# Point mutations in a minibinder designed against Leptospira RNA pyrophosphohydrolase

Target sequence: MDDRDILRIMTDKPYRKNVGMVVFNSSGKVIVGERVQFPGSWQFPQGGIDEGEDYLEAAKRELYEEIGVKKATYVTEYPDWIPYDFPNSLGLNSHLQKFRGQLQRWILFYWDGTLEECDLLHHEQEFLTIQFMEIEDTIQSVVEFKKEVYAKFVPLFKSAIQNYIAENSKSK

Starting binder sequence: SALDDFLAFLESARPIANPSDQKFLDEQAAALRNGPGTLEDMIKSFFAVKRRLTAPEFQKKFVEAQNFLEIAYDLKRDQ

In silico complex, binder last:
């Protein structure tokens, strides 16, 4: 165990609470956005949970703020908070030392709209563009330190999407 | 600060780089020190460095630097 490991263990910093939103359509594809500041970096909409804010309310608020979607249907959620620690490699702790990492809830929504119905400019623009993607392809498209988080919830959400579409196909 | 952390990244790439790329890294660092040194400035510098320093030895450092910048951006934006 080196000094960096000991230092991490000795720091009792809080996690920053955050929520991520996966929105799928009737084709079973999910909305991801290319970040304005990071060309080639595609991710799900996500944002911080405000003090006193319920995480489902935060998810709906952030979804509207980032892509302009108001009427998505809650389908399921990953059953626990998913923590991730911020990487230490650049002395990140010296600037961001009040947080150990993020603690995320991941929510699955159904919305059978089109990309043209979305509004990327409702709030401060997070995404340059958006697209529908196969959910399993999102792991390779996201920044490296988020790949492990995506790997935890994507399999469960893939199954949930398939089940939802199968049930809706029977209804129609 | 976030600027100090990013300048340390530039310094960490320097010993691996050839003399021409070392000069480029020094110019990037100087520009950041002499300017506002904003997160946006650091991101622009990062992509300029990534486009120029293409050898495989740099790729792990670029992953780590991009992680740092994306985290810093997330924290600033979600503030």
């Amino acid at each position: 165990m080196d000094d960096r490991d000991i230092l991490r263990i000795m720091t009792d910093k809080p996690y920053r609470k955050n929520v991520g939103m996966v929105v799928f359509n009737s084709s079973g594809k999910v909305i991801v956005g290319e970040r304005v500041q990071f060309p080639g970096s595609w991710q799900f909409p996500q944002g911080g949970i405000d003090e006193g804010e319920d995480y489902l309310e935060a998810a709906k608020r952030e979804l509207y703020e980032e892509i302009g979607v108001k009427k998505a249907t809650y389908v399921t959620e990953y059953p626990d908070w998913i923590p991730y620690d911020f990487p230490n490699s650049l002395g990140l702790n010296s600037h961001l030392q009040k947080f150990r990492g993020q603690l995320q809830r991941w929510i699955l929504f159904y919305w059978d709209g089109t990309l043209e119905e979305c509004d990327l400019l409702h709030h401060e623009q997070e995404f340059l563009t958006i697209q529908f993607m196969e959910i399993e392809d999102t792991i390779q498209s996201v920044v490296e330190f988020k790949k492990e988080v995506y790997a935890k919830f994507v399999p469960l959400f893939k199954s949930a999407i398939q089940n939802y579409i199968a049930e809706n196909s029977k209804s129609k | 600060s976030a600027l100090d952390d990013f300048l340390a990244f530039l310094e960490s790439a320097r010993p691996i780089a050839n003399p021409s790329d070392q000069k480029f890294l020094d110019e990037q660092a100087a520009a950041l020190r002499n300017g506002p040194g904003t997160l946006e400035d650091m991101i622009k510098s990062f992509f300029a460095v990534k486009r120029r320093l293409t050898a495989p030895e740099f790729q792990k450092k670029f992953v780590e630097a991009q992680n740092f910048l994306e985290i810093a951006y997330d924290l600033k934006r979600d503030q």

The target is RNA pyrophosphohydrolase from Leptospira, and the 79-residue minibinder meets it mainly through helix 4. The target site combines basic residues (R16, R35, K146) and acidic E126 with nonpolar surfaces around F38, F86, P87, L90 and F145. All structures and binding outcomes described here come from computation, not experiment.

Each variant is made from and compared with the baseline, meaning the best design so far. All mutations are in the binder.

## N67V

Binder N67, in helix 4, rests against target P87 and F145. Versus the baseline, N67V is predicted to bind about equally well. Valine keeps both contacts, which suggests that a small nonpolar group can stand in for the amide. Elsewhere, target L90 trades binder F9 and F68 for E64, and binder V63 loses target E144. The mutation is not kept.

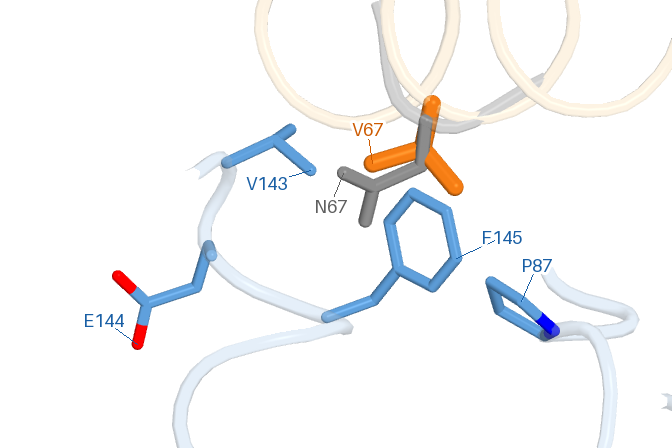
N67V is shown with target P87, V143, E144 and F145, with the old side chain in gray, the new one in orange and target residues in blue. These views use one predicted model apiece and draw its polar contacts as dashes; some don't hold up in repeat predictions, and the text doesn't count them.

## A65V

Binder A65, in helix 4, only grazes target L90. The A65V variant is expected to bind the target about equally. Valine makes no consistent contact, so its extra carbons probably add little buried surface. Alanine stays.

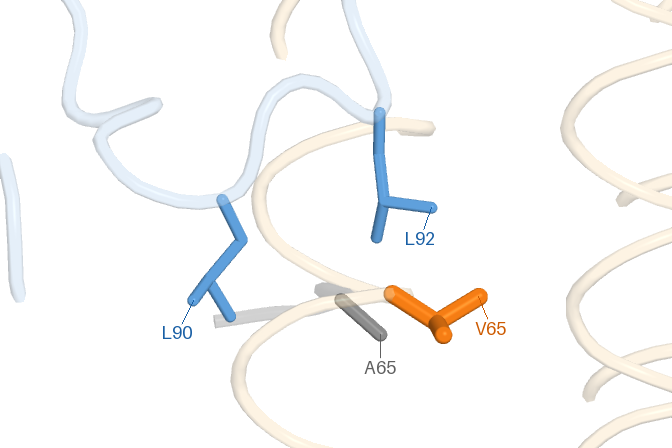
A65V is shown with target L90 and L92.

## E70W

Binder E70, in helix 4, forms a salt bridge with target R35, hydrogen-bonds to S41 and lies against F38 and V143. As modelled, E70W is a loss for binding. Tryptophan touches the same residues and also reaches target Q43 and F145, but the salt bridge and hydrogen bond disappear. The broader contact apparently does not repay the lost polar interactions, and glutamate stays.

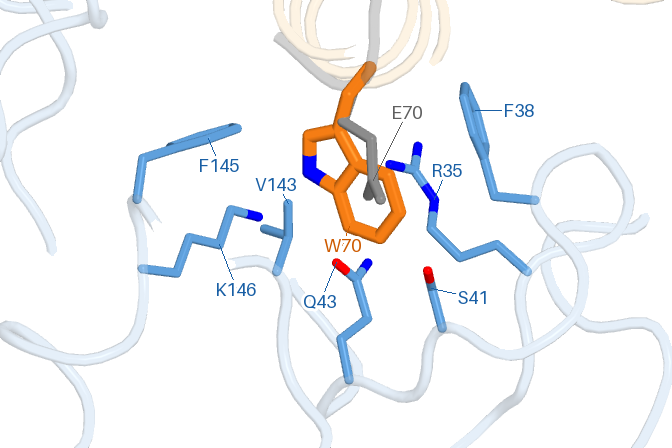
E70W is shown with target residues including R35, F38, S41 and Q43.

## S20A

Binder S20, in helix 2, has no lasting contact with the target. The computed outcome of S20A for target engagement is essentially no change. Alanine also stays clear of the target, so the missing hydroxyl probably matters little, and a new contact between binder A2 and target L96 brings no evident benefit. The baseline is unchanged.

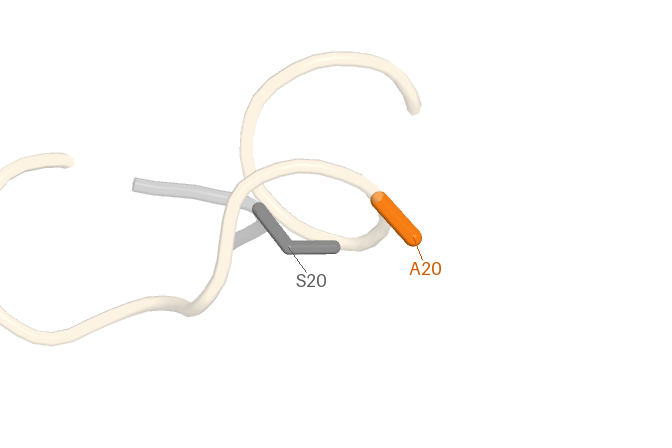
S20A is shown with no target residue near enough to draw.

## D5Y

Binder D5, in helix 1, hydrogen-bonds to target S94. D5Y is predicted to render the binder more potent at binding the target. Tyrosine gives up that bond and lies against target L90, which binder F9 no longer touches. Binder N67 also gains a hydrogen bond to the backbone of target F145. Covering the leucine with an aromatic ring may account for the gain, although the new bond could contribute. D5Y becomes the baseline.

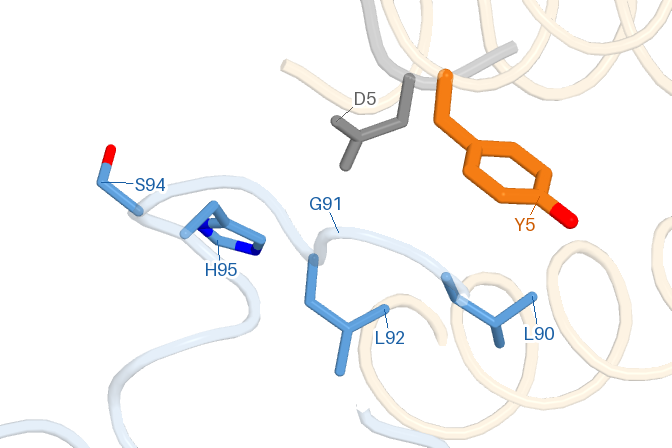
D5Y is shown with target L90, G91, L92, S94 and H95.

## Y5E

Binder Y5 now sits against target L90. Versus the baseline, Y5E is predicted to bind worse. Glutamate leaves L90 and hydrogen-bonds to target S94, much as aspartate does, and binder N67 loses its backbone bond. New contacts from binder D74 to target R16 and from binder L75 to target F99 do not compensate. Both acids thus seem less suited to this loop than a ring that meets the leucine. Tyrosine stays.

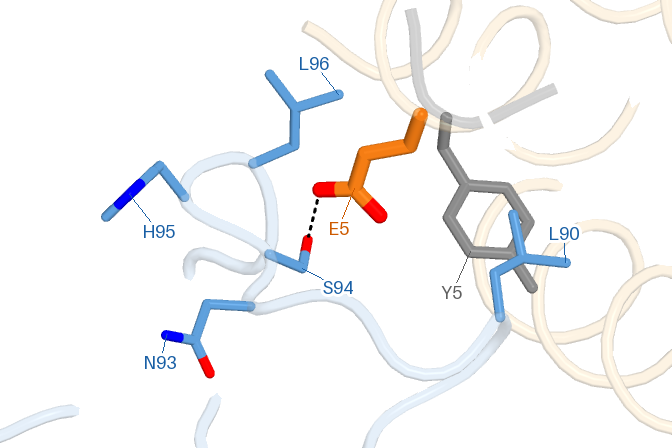
Y5E is shown with target L90, N93, S94, H95 and L96.

## V63M

Binder V63, in helix 4, touches target E144. The V63M variant is expected to bind about as well as the baseline. Methionine meets the same glutamate, and binder L75 gains a backbone hydrogen bond with target R16. The longer side chain finds no new partner, which may explain the neutral result. Valine stays.

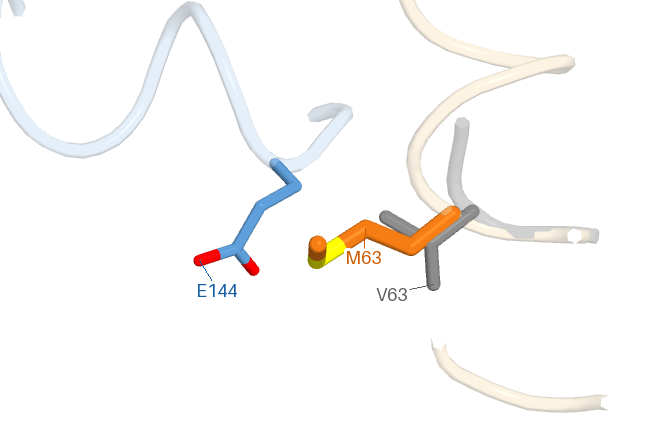
V63M is shown with target E144.

## E70D

E70D shortens the binder glutamate that pairs with target R35, bonds to S41 and touches F38 and V143. As modelled, it is a large loss for binding. Aspartate forms salt bridges with target R35 and K146 and touches F38 and F145, but loses S41 and V143. The contact of binder V63 with target E144 and the backbone bond from binder N67 also vanish. Together with E70W, this suggests that the position needs both the charge and the reach of glutamate, which is retained.

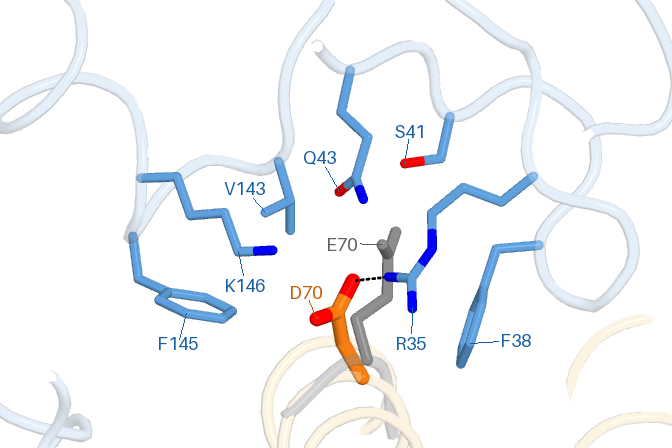
E70D is shown with target residues including R35, S41, V143 and K146.

## N67Y

In the current baseline, binder N67 touches target F145 and hydrogen-bonds to its backbone. The computed outcome of N67Y for target engagement is a loss. Tyrosine contacts target P87 and F145 without the hydrogen bond, while binder V63 and I71 lose target E144 and P87, respectively. The ring probably sacrifices a polar anchor and disturbs its neighbors. It is not kept.

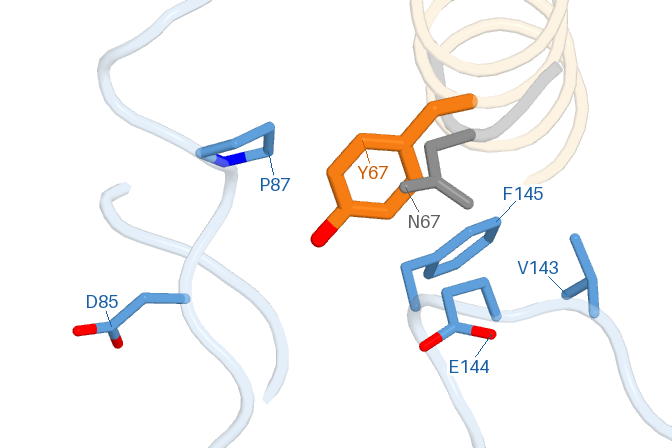
N67Y is shown with target D85, P87, V143, E144 and F145.

## E64D

Binder E64, in helix 4, makes only marginal contact with target L90. E64D is predicted to leave the binder neither appreciably more nor less potent at binding. Aspartate is just as peripheral and no other contacts change, so the length of this acid seems unimportant. The baseline stands.

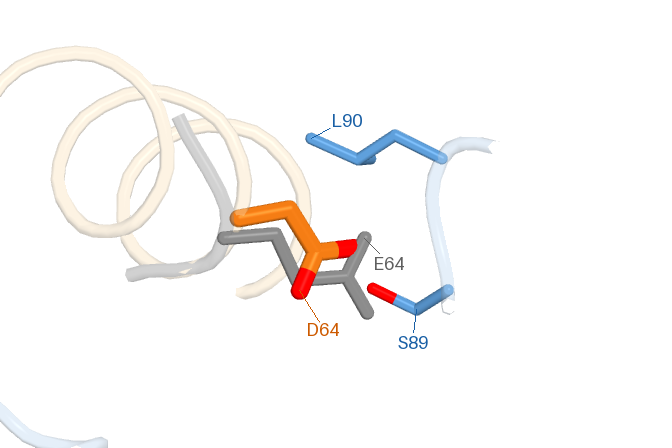
E64D is shown with target S89 and L90.

## D74K

Binder D74, in helix 4, forms salt bridges with target R35 and K146. Versus the baseline, D74K is predicted to bind far worse. The variant cannot be placed reliably on the target, so its contacts are unknown. The likely cause is that lysine removes the salt bridges and brings a positive charge among basic residues. Aspartate stays.

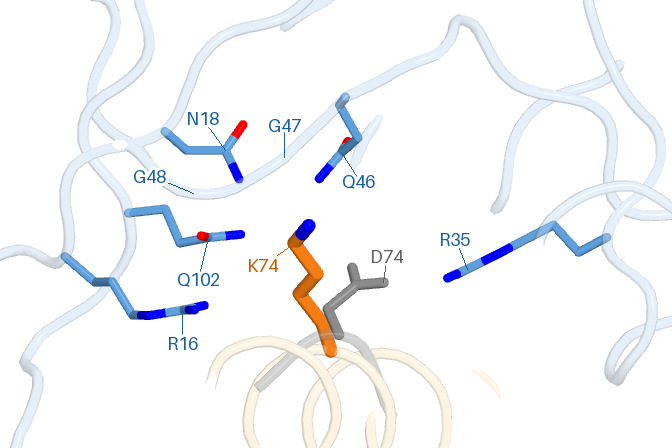
D74K is laid onto the baseline pose, with target residues including R16, N18, R35 and Q46.

## N67D

N67D puts a carboxylate in place of the binder amide that bonds to the backbone of target F145. This variant is expected to bind the target better. Aspartate touches both target E144 and F145 and hydrogen-bonds to the backbone of each, while binder L75 gains a backbone bond with target R16. E144 and F145 begin a helix, where exposed NH groups commonly favor a negative charge, so aspartate plausibly caps that helix. The baseline becomes D5Y+N67D.

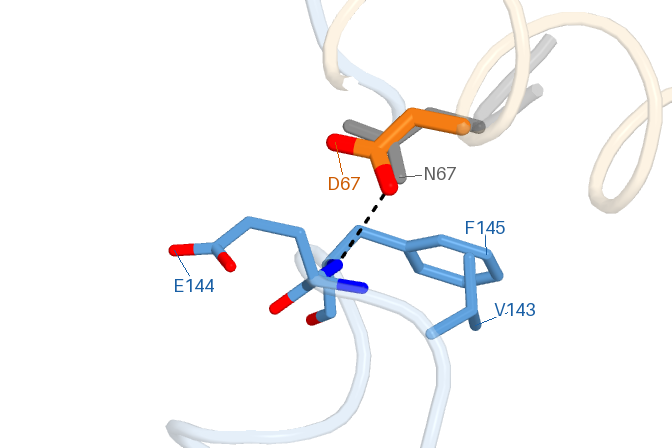
N67D is shown with target V143, E144 and F145.

## D67L

Binder D67 engages the backbone of target E144 and F145. As modelled, D67L is a large loss for binding. Leucine rests against target P87 and F145, but its side chain cannot accept hydrogen bonds. Binder V63 loses target E144, while binder I71 gains target L96. The contrast with the neutral N67V probably reflects the baselines: valine replaces a residue with no backbone bond, whereas leucine removes an established anchor. Aspartate stays.

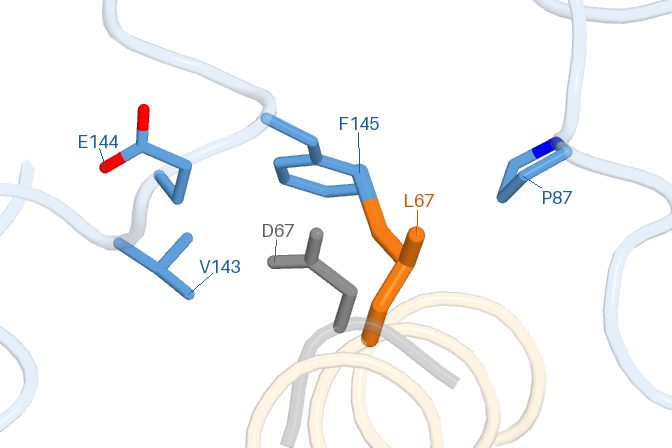
D67L is shown with target P87, V143, E144 and F145.

## I71M

Binder I71, in helix 4, sits against the nonpolar patch of target F86, P87 and F145. The computed outcome of I71M for target engagement is an improvement. Methionine has the same partners, so the contacts alone do not explain the gain. Its flexible, unbranched chain may fit the rings more closely. I71M joins the baseline.

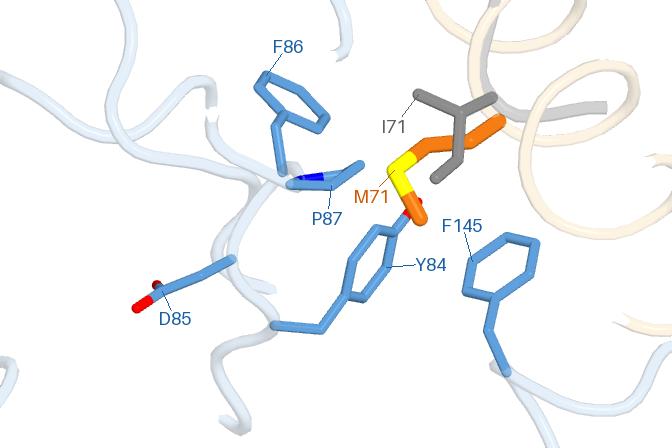
I71M is shown with target Y84, D85, F86, P87 and F145.

## R77L

Binder R77, in helix 4, forms salt bridges with target E66 and E126 and hydrogen-bonds to the backbone of Q46. R77L is predicted to render the binder far less potent at binding the target. No dependable bound arrangement emerges, leaving the leucine's contacts unknown. A short, uncharged side chain presumably cannot replace arginine's polar network. Arginine stays.

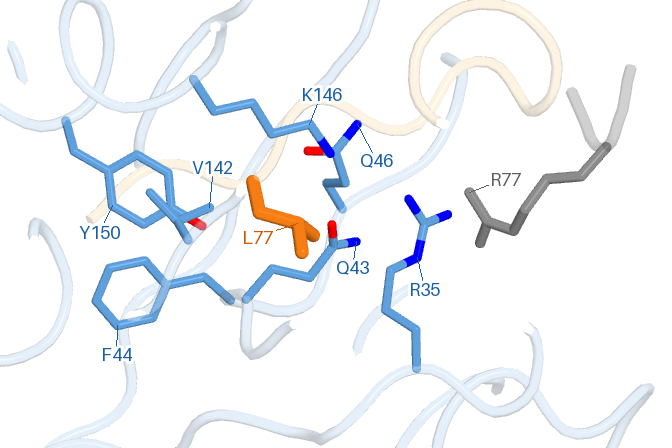
R77L is laid onto the baseline pose, with target residues including R35, Q43, Q46 and K146.

## D5Y+N67D+I71M

Final binder sequence: SALDYFLAFLESARPIANPSDQKFLDEQAAALRNGPGTLEDMIKSFFAVKRRLTAPEFQKKFVEAQDFLEMAYDLKRDQ

The best design overall is D5Y+N67D+I71M. It is predicted to bind far better than the starting design, and its interface is modelled with confidence.

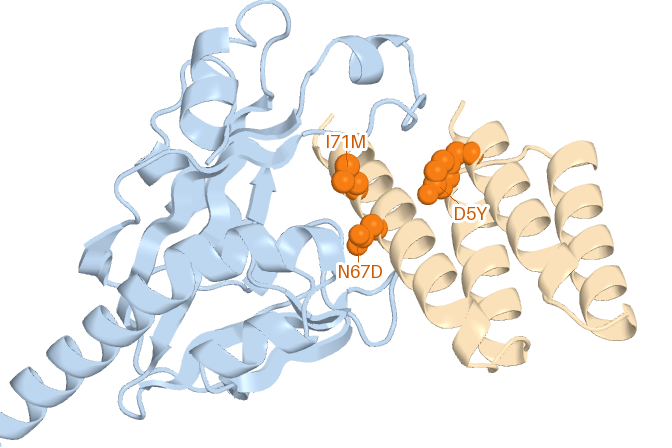
The final complex is shown with the target in pale blue, the binder in pale orange and the D5Y+N67D+I71M side chains as orange spheres.

## What the predictions favor at this site

The predictions favor a helix 4 whose charges match the target's. Binder position 70 prefers glutamate, long enough to reach both target R35 and S41. Position 74 suits aspartate, paired with target R35 and K146, and position 77 suits arginine, paired with target E66 and E126. At position 67, aspartate is the best residue tried, apparently because it accepts hydrogen bonds from the target backbone at E144 and F145.

Nonpolar contacts complement these anchors, with methionine favored at binder position 71 against target F86, P87 and F145, and tyrosine at position 5 near the target's L90 loop. Binder I43, F47, L69 and Y73 surround target F38, although no variant tests them.

The changes to avoid are reversing the charge at 74, shortening the acid at 70, returning an acid to 5, and putting bulky hydrophobic groups at 67, 70 or 77. The modest substitutions tried at 20, 63, 64 and 65, at or beyond the edge of the interface, leave predicted binding about the same.